Student: What are the two sequences?

Tutor: The target is a cupin type-1 domain-containing protein from a Gammaproteobacteria bacterium: MKNIKPFLRLLAGFILFSSHPVLAQYPSLPDVDQEAPLDNSVTISREMLVAAFRRASVEDIATTRMLEGGEFNINIRHLENITPENMTFLNHPDTIDLWIVQEGSGTVITGGDTVNGVHQGGTEQFISVGYMVFIPAGVPHGIKESSAITWFNIRFPEHRN

The starting design is a 76-residue minibinder: SDLEIKVKVEKIGDNRAKVKIQFVFSPGDPATFKVPPFDLDDDVTITFRVHKENGKRVLDLEFTYELDSDEVDELI

Here is the predicted structure of the unmutated complex.
Amino acid sequence: MKNIKPFLRLLAGFILFSSHPVLAQYPSLPDVDQEAPLDNSVTISREMLVAAFRRASVEDIATTRMLEGGEFNINIRHLENITPENMTFLNHPDTIDLWIVQEGSGTVITGGDTVNGVHQGGTEQFISVGYMVFIPAGVPHGIKESSAITWFNIRFPEHRN
Amino acid sequence: SDLEIKVKVEKIGDNRAKVKIQFVFSPGDPATFKVPPFDLDDDVTITFRVHKENGKRVLDLEFTYELDSDEVDELI
């Protein structure tokens, strides 16, 4: 009589079943050494986009670079827990920014000036999914307040030779 | 920089749409505006192309994705 085998197989099945919860959440992010060409198309797959936005949000990664160099850059930007007290301002003297909000919401400030290390003025605008923000080269910008926001950040060099 | 935005939506097949957004950049002030978003919950593939037309830098953004019948009606 060989009825002992079902008990041992149940123990092995239990170990196998409990040791493999889903580990794969999204595909690997692309290598950032791709260069953006002029006059040619660049396609980013849905799997890569979903993976980048999910990882940025889940792991709180501020910048995920998808395409860099050449004629334009594409990255994913993510910020969490931004208040007026911890916000920062950026200014790209040679780069045009186009933001496309994909997740979350916040208040963007564009323009203004820094006086004695303190930013003053500018235009405030609430932004959420479906908003775009166009920021010319040399214009200060920052997120003033947000619990979480993630946007597609397309950058163009404003080369003036 | 001034920004001109052109949006074209074209139904292709029963449950697919093609959205093309063209950004034409000129010197101007910053702007915030609302356009149809590409929703990552949909089946989206995005193509980017940067080129110059008449001395201006132009970004072409194109996505083709599958929609249910309610989403297609809303886009049109």

All the structures and effects here are a model's predictions, unverified by experiment.

Student: What is the site like?

Tutor: It is a largely hydrophobic sheet surface, including target Leu98, Met132, Phe134, Ile154 and Phe156, beside a helix carrying Arg46, Leu49 and Phe53. The binder pairs backbone to backbone with target Gly130 to Phe134 and Asp39 to Ile44.

Student: I'm worried K34T with V44W might wreck binding. Should I be?

Tutor: No, predicted binding is about the same. Binder Lys34 lies against target Tyr131, which the shorter threonine only grazes, while Trp44 reaches target Leu49. A loss and a gain may cancel. The starting design remains the parent sequence, the best so far, on which the next variant is built.

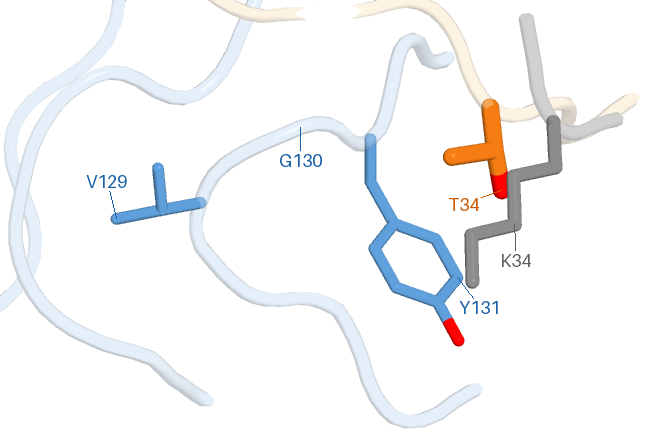
K34T beside target Val129, Gly130 and Tyr131, with the old side chain gray, the new one orange and target residues blue. Throughout, dashed lines are the polar contacts of just the one model drawn; some don't hold up in repeat predictions, and the text doesn't count them.

Student: Is L40D with I46L expected to enhance or reduce affinity?

Tutor: Expected to do neither, so the parent sequence stays. Binder position 40 gives up hydrophobic contact with target Leu49 and Phe53, and its backbone hydrogen-bonds to target Arg46. Binder Leu46 keeps the strand pairing and adds target Phe152, perhaps compensating.

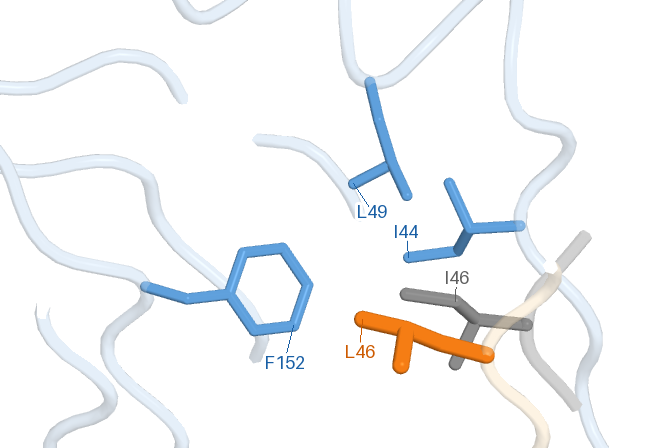
I46L with target Ile44, Leu49 and Phe152.

Student: Is the D43L variant worse at binding than the parent sequence?

Tutor: No, it's predicted to be better, and D43L is carried forward. Binder Asp43, in a loop, hardly meets target Arg46. Leucine rests against it and takes over a backbone hydrogen bond from binder Asp42. Arginine has a long nonpolar stem, which probably suits a hydrophobic neighbor.

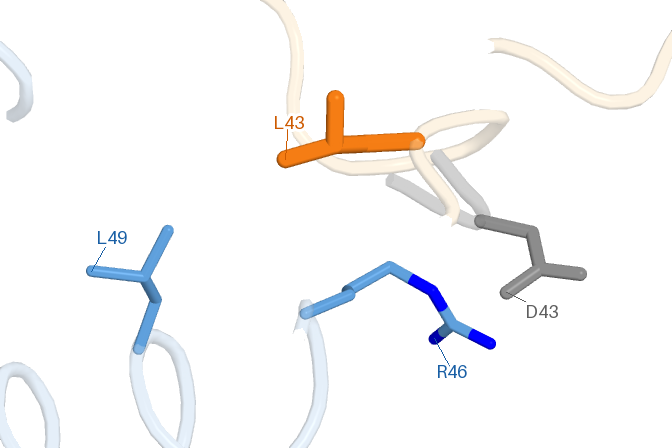
D43L with target Arg46 and Leu49.

Student: Suppose G28M and L59I were present. Would this become a poorer binder?

Tutor: Yes, poorer in the model, so both are dropped. Binder Met28 reaches from its loop to target Phe134, but Ile59 keeps only target Phe156, where leucine also touches Ile154. Earlier branching may fit this strand position less well, or the loop may need glycine's flexibility.

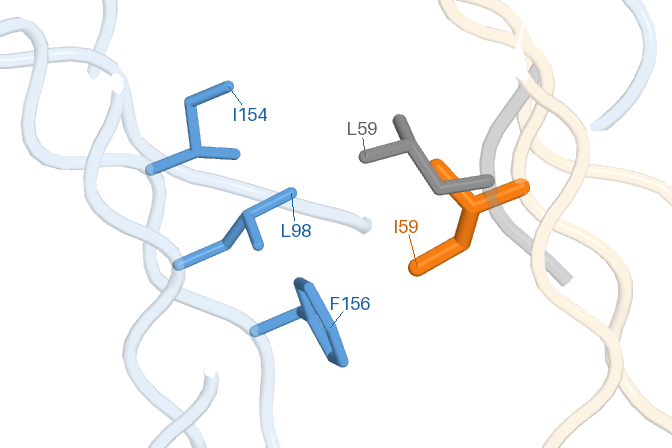
L59I with target Leu98, Ile154 and Phe156.

Student: What would you expect from K34R?

Tutor: Roughly unchanged binding, and the parent sequence stays. Binder Arg34 lies along target Tyr131 as lysine does, one long, positive side chain standing in for another.

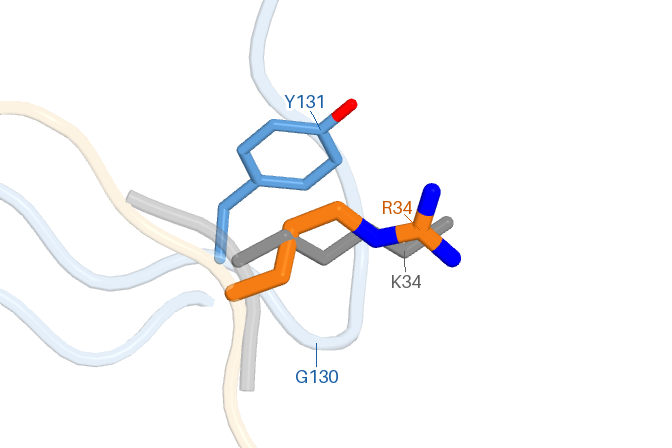
K34R with target Gly130 and Tyr131.

Student: Is the variant with P27R and P30D expected to keep, gain or lose binding?

Tutor: It's predicted to lose binding and is set aside. Binder Arg27 forms a salt bridge with target Glu158, and Asp30 hydrogen-bonds to target Thr110, but proline's contact with target Val139 goes and the binder shifts. Removing both prolines may loosen the loop more than the polar contacts repay.

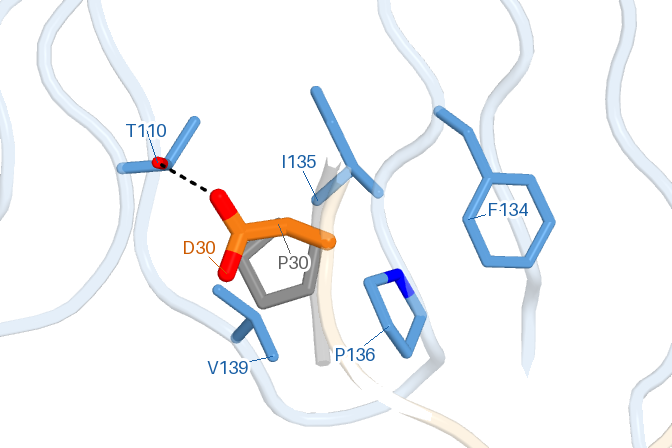
P30D with target Thr110, Phe134, Ile135, Pro136 and Val139.

Student: Should I worry that R57Y might wreck binding?

Tutor: No, it's predicted to enhance binding greatly, and it joins the parent sequence. Binder Arg57 makes a salt bridge with target Glu71 and touches target Phe156 and His159. Tyrosine gives up the salt bridge, keeps Phe156, reaches target Ile96 and hydrogen-bonds to the His159 backbone. A ring probably suits this hydrophobic patch better, though the whole binder also resettles.

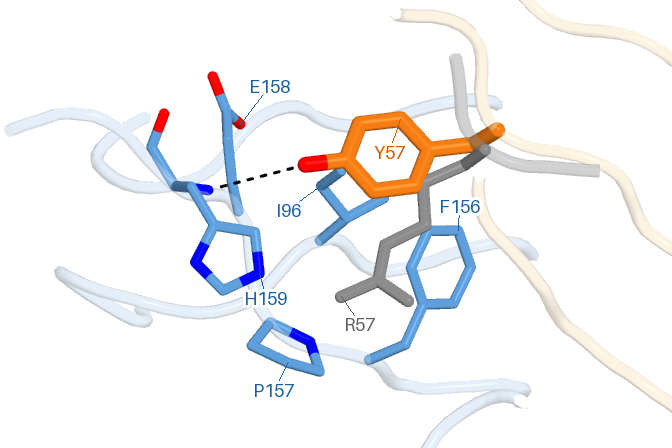
R57Y with target Ile96, Phe156, Pro157, Glu158 and His159, the old binder overlaid on the new pose.

Student: Is D29E with E71R expected to be affinity-enhancing or affinity-reducing?

Tutor: Expected to be strongly reducing, so neither is kept. Binder position 29 only skims target Phe134 and Pro136 either way. The binder's own Glu71, in its helix, has no stable target contact, but arginine there puts a positive charge near target Arg9, and the binder moves. Repulsion is plausible, though that substitution isn't tested alone.

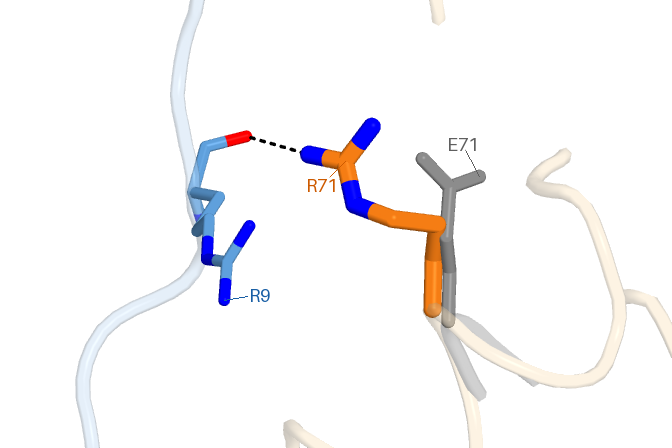
E71R near target Arg9, the old binder overlaid on the new pose.

Student: Does the F33V variant bind worse than the parent sequence?

Tutor: Yes, far worse in the prediction, and it is discarded. Both residues at binder position 33 pair with the backbone of target Met132, so the direct contacts don't explain it. Binder Phe25 loses target Met132 and binder Tyr57 loses target Ile96, suggesting that the ring supports the surrounding packing.

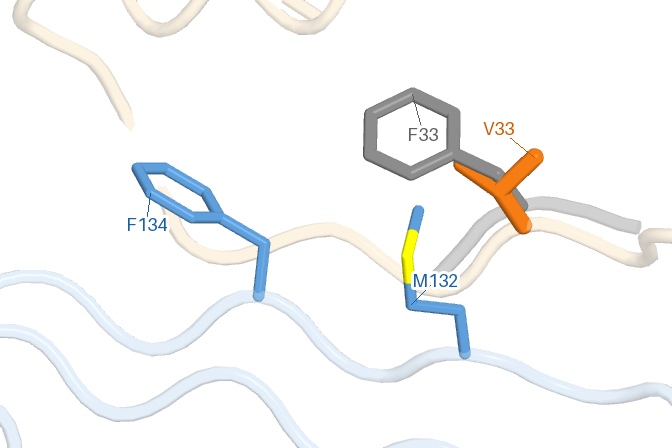
F33V with target Met132 and Phe134.

Student: Suppose F48V were present. Would binding be poorer?

Tutor: Yes, it's predicted to be poorer, so binder Phe48 stays. Its ring extends from a paired strand to target Ile74 and Phe152. Valine keeps the pairing and Ile74 and picks up target Phe72, but misses Phe152, and the binder shifts. It is probably too small for this hydrophobic space.

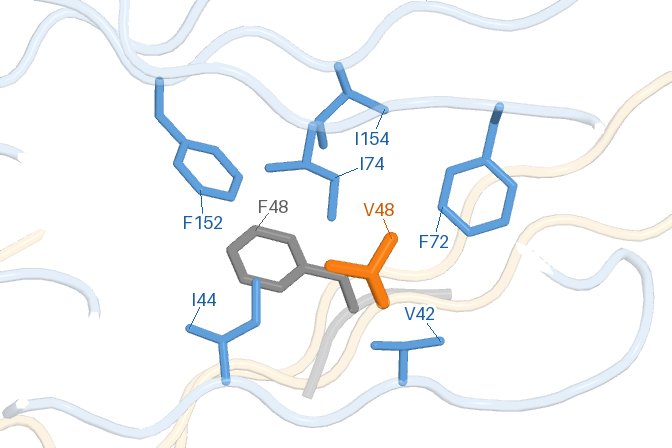
F48V with target Val42, Ile44, Phe72, Ile74, Phe152 and Ile154.

Student: What would you expect if L40F and K52R were applied?

Tutor: Stronger binding, probably, and both are carried forward. By this stage binder Leu40 leans on target Ile15. Phenylalanine instead nestles among target Leu49, Phe53, Gln102 and Phe152, keeping the backbone hydrogen bond to target Arg46. Binder Arg52 settles against target His159, which lysine only brushes. The ring seems to fill its pocket well, but either substitution could supply the gain.

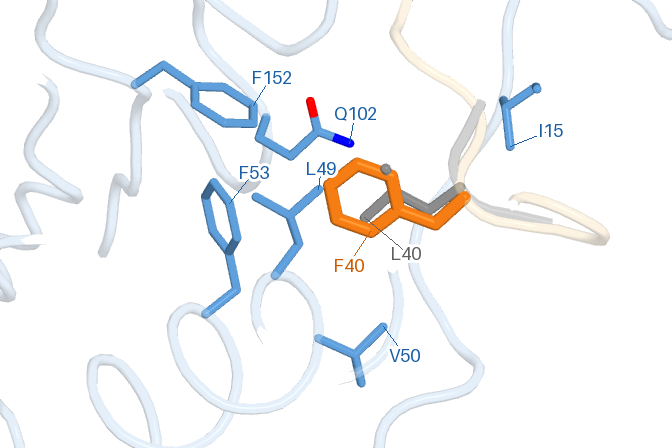
L40F with target Ile15, Leu49, Val50, Phe53, Gln102 and Phe152.

Student: Would the F63Q variant keep, gain or lose binding?

Tutor: It's likely to lose binding, and is dropped. Neither residue at binder position 63 touches the target consistently, although binder Arg49 loses a salt bridge with target Asp39. The effect may be indirect, with a polar side chain weakening the binder's own packing.

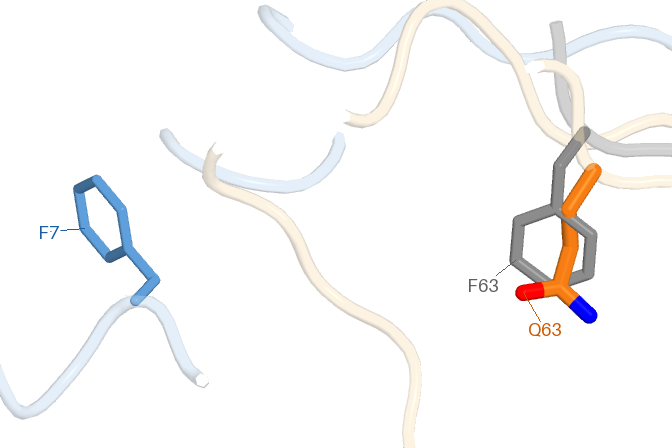
F63Q with target Phe7.

Student: I'm worried V7W might wreck binding. Should I be?

Tutor: Yes, binding is predicted to worsen sharply, so binder Val7 stays. Neither residue holds a target contact from this first strand, yet the binder repositions and its Phe25 loses target Met132. Tryptophan's bulk may distort the binder's sheet.

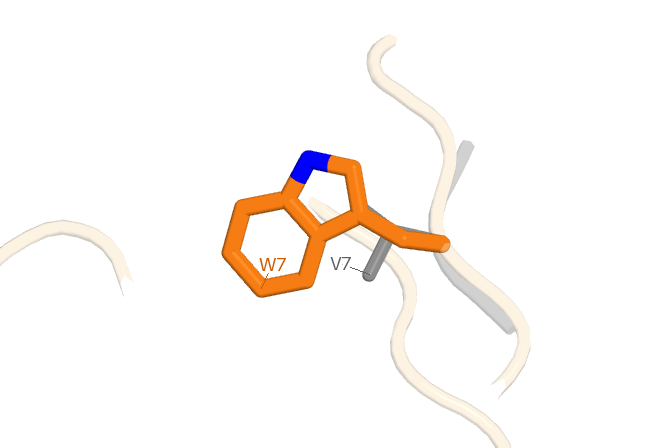
V7W, the old binder overlaid on the new pose, with no target residue close enough to draw.

Student: Is P30K with F48A expected to raise or lower affinity?

Tutor: Expected to lower it greatly, and neither is kept. Binder Ala48 retains the backbone pairing but loses the ring's contacts with target Ile44, Ile74, Phe152 and Ile154. Binder Lys30 loses target Val139, and the pose changes. An emptied pocket fits the F48V result, though losing the proline may contribute.

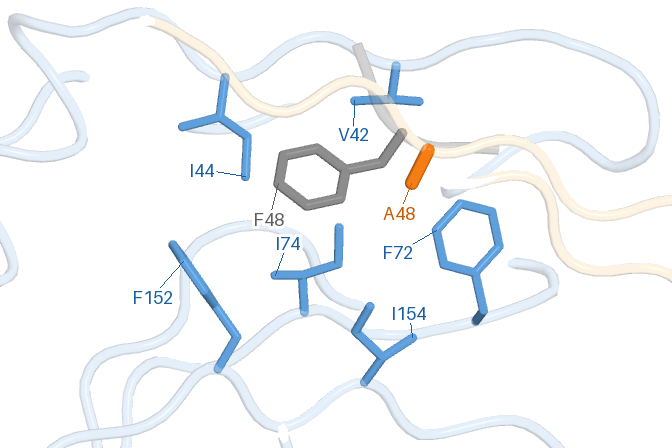
F48A with target Val42, Ile44, Phe72, Ile74, Phe152 and Ile154.

Student: Is the L61I variant a worse binder than the parent sequence?

Tutor: No, they're predicted to be comparable, so the parent sequence stands. Binder Leu61 has no lasting target contact here, and isoleucine just grazes target Ile100. Either hydrophobic shape seems acceptable.

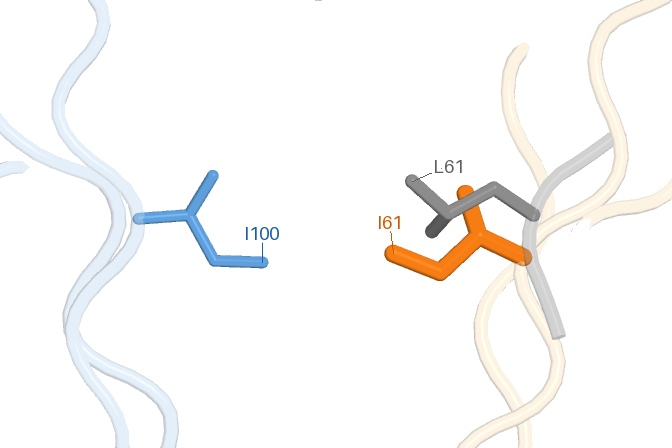
L61I with target Ile100.

Student: Suppose F25I and I46L were present. Would it become a poorer binder?

Tutor: No, a better one in the model, and both are adopted. Binder Ile25 keeps target Leu98 and Phe134 but releases Met132, which binder Phe33 now touches. Binder Leu46 meets target Ile44 and Leu49 as isoleucine does. A smaller residue at 25 may let its neighbors settle, but neither substitution is tested alone.

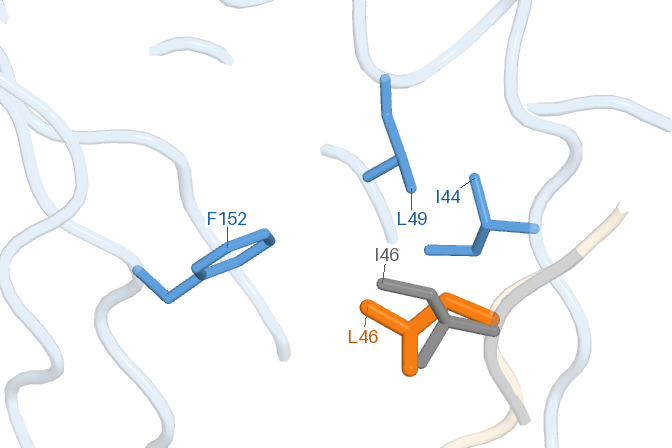
I46L with target Ile44, Leu49 and Phe152.

Student: What would you expect from F33V with V50L?

Tutor: Much weaker binding, most likely, so both are dropped. Binder Val33 keeps its backbone bond but loses the ring's contact with target Met132. Binder Leu50 touches target Leu38, Phe72 and Phe156 just as valine does. F33V alone is already predicted to be very costly, making it the likelier cause.

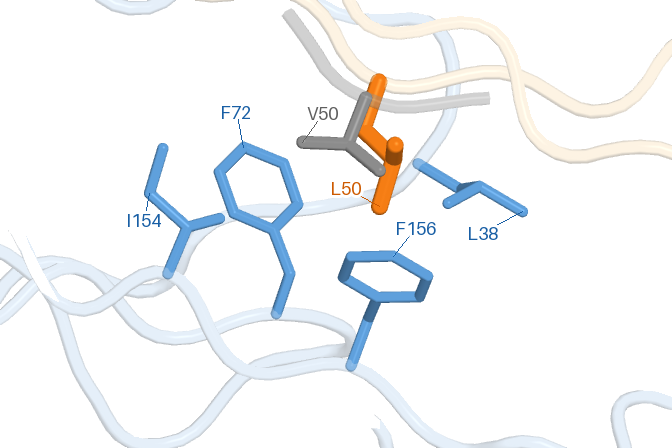
V50L with target Leu38, Phe72, Ile154 and Phe156.

Student: Which design comes out best overall?

Tutor: The one carrying F25I, L40F, D43L, I46L, K52R and R57Y. It has a confidently modelled interface and is predicted to bind far better than the start: SDLEIKVKVEKIGDNRAKVKIQFVISPGDPATFKVPPFDFDDLVTLTFRVHRENGKYVLDLEFTYELDSDEVDELI

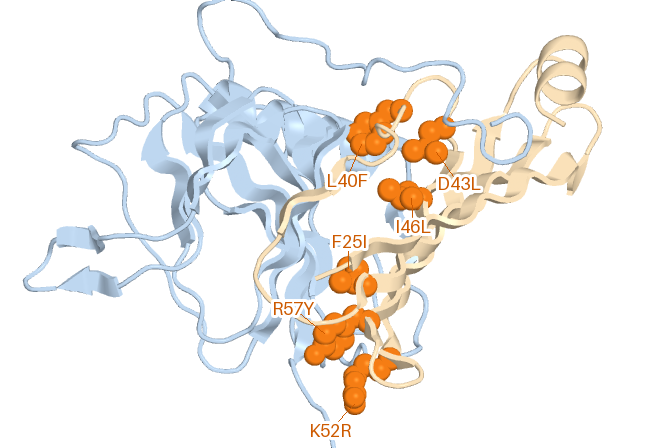
The final complex, with the target pale blue, the binder pale orange and side chains that differ from the start as orange spheres.

Student: So what does this target want from a binder?

Tutor: The predictions favor backbone pairing at two edges, with hydrophobic side chains between them. Binder positions 31, 33 and 35 pair with target Phe134, Met132 and Gly130, while 46, 48 and 50 pair with target Ile44, Val42 and Asp39.

The clearest preferences are for rings: binder Phe33 by target Met132, Phe48 among target Ile74, Phe152 and Ile154, and Tyr57 against target Ile96 and Phe156. Leucine is favored at 43, beside target Arg46. Binder Phe40, Arg52, Ile25 and Leu46 are supported only in pairs, as is keeping Pro30 and Leu59. Positions 34 and 61 tolerate conservative changes.

The predictions argue against shrinking binder Phe33 or Phe48, and probably against positive charge near target Arg9. They also disfavor tryptophan at binder position 7 and glutamine at 63, where side chains that hardly meet the target may help hold the binder in shape.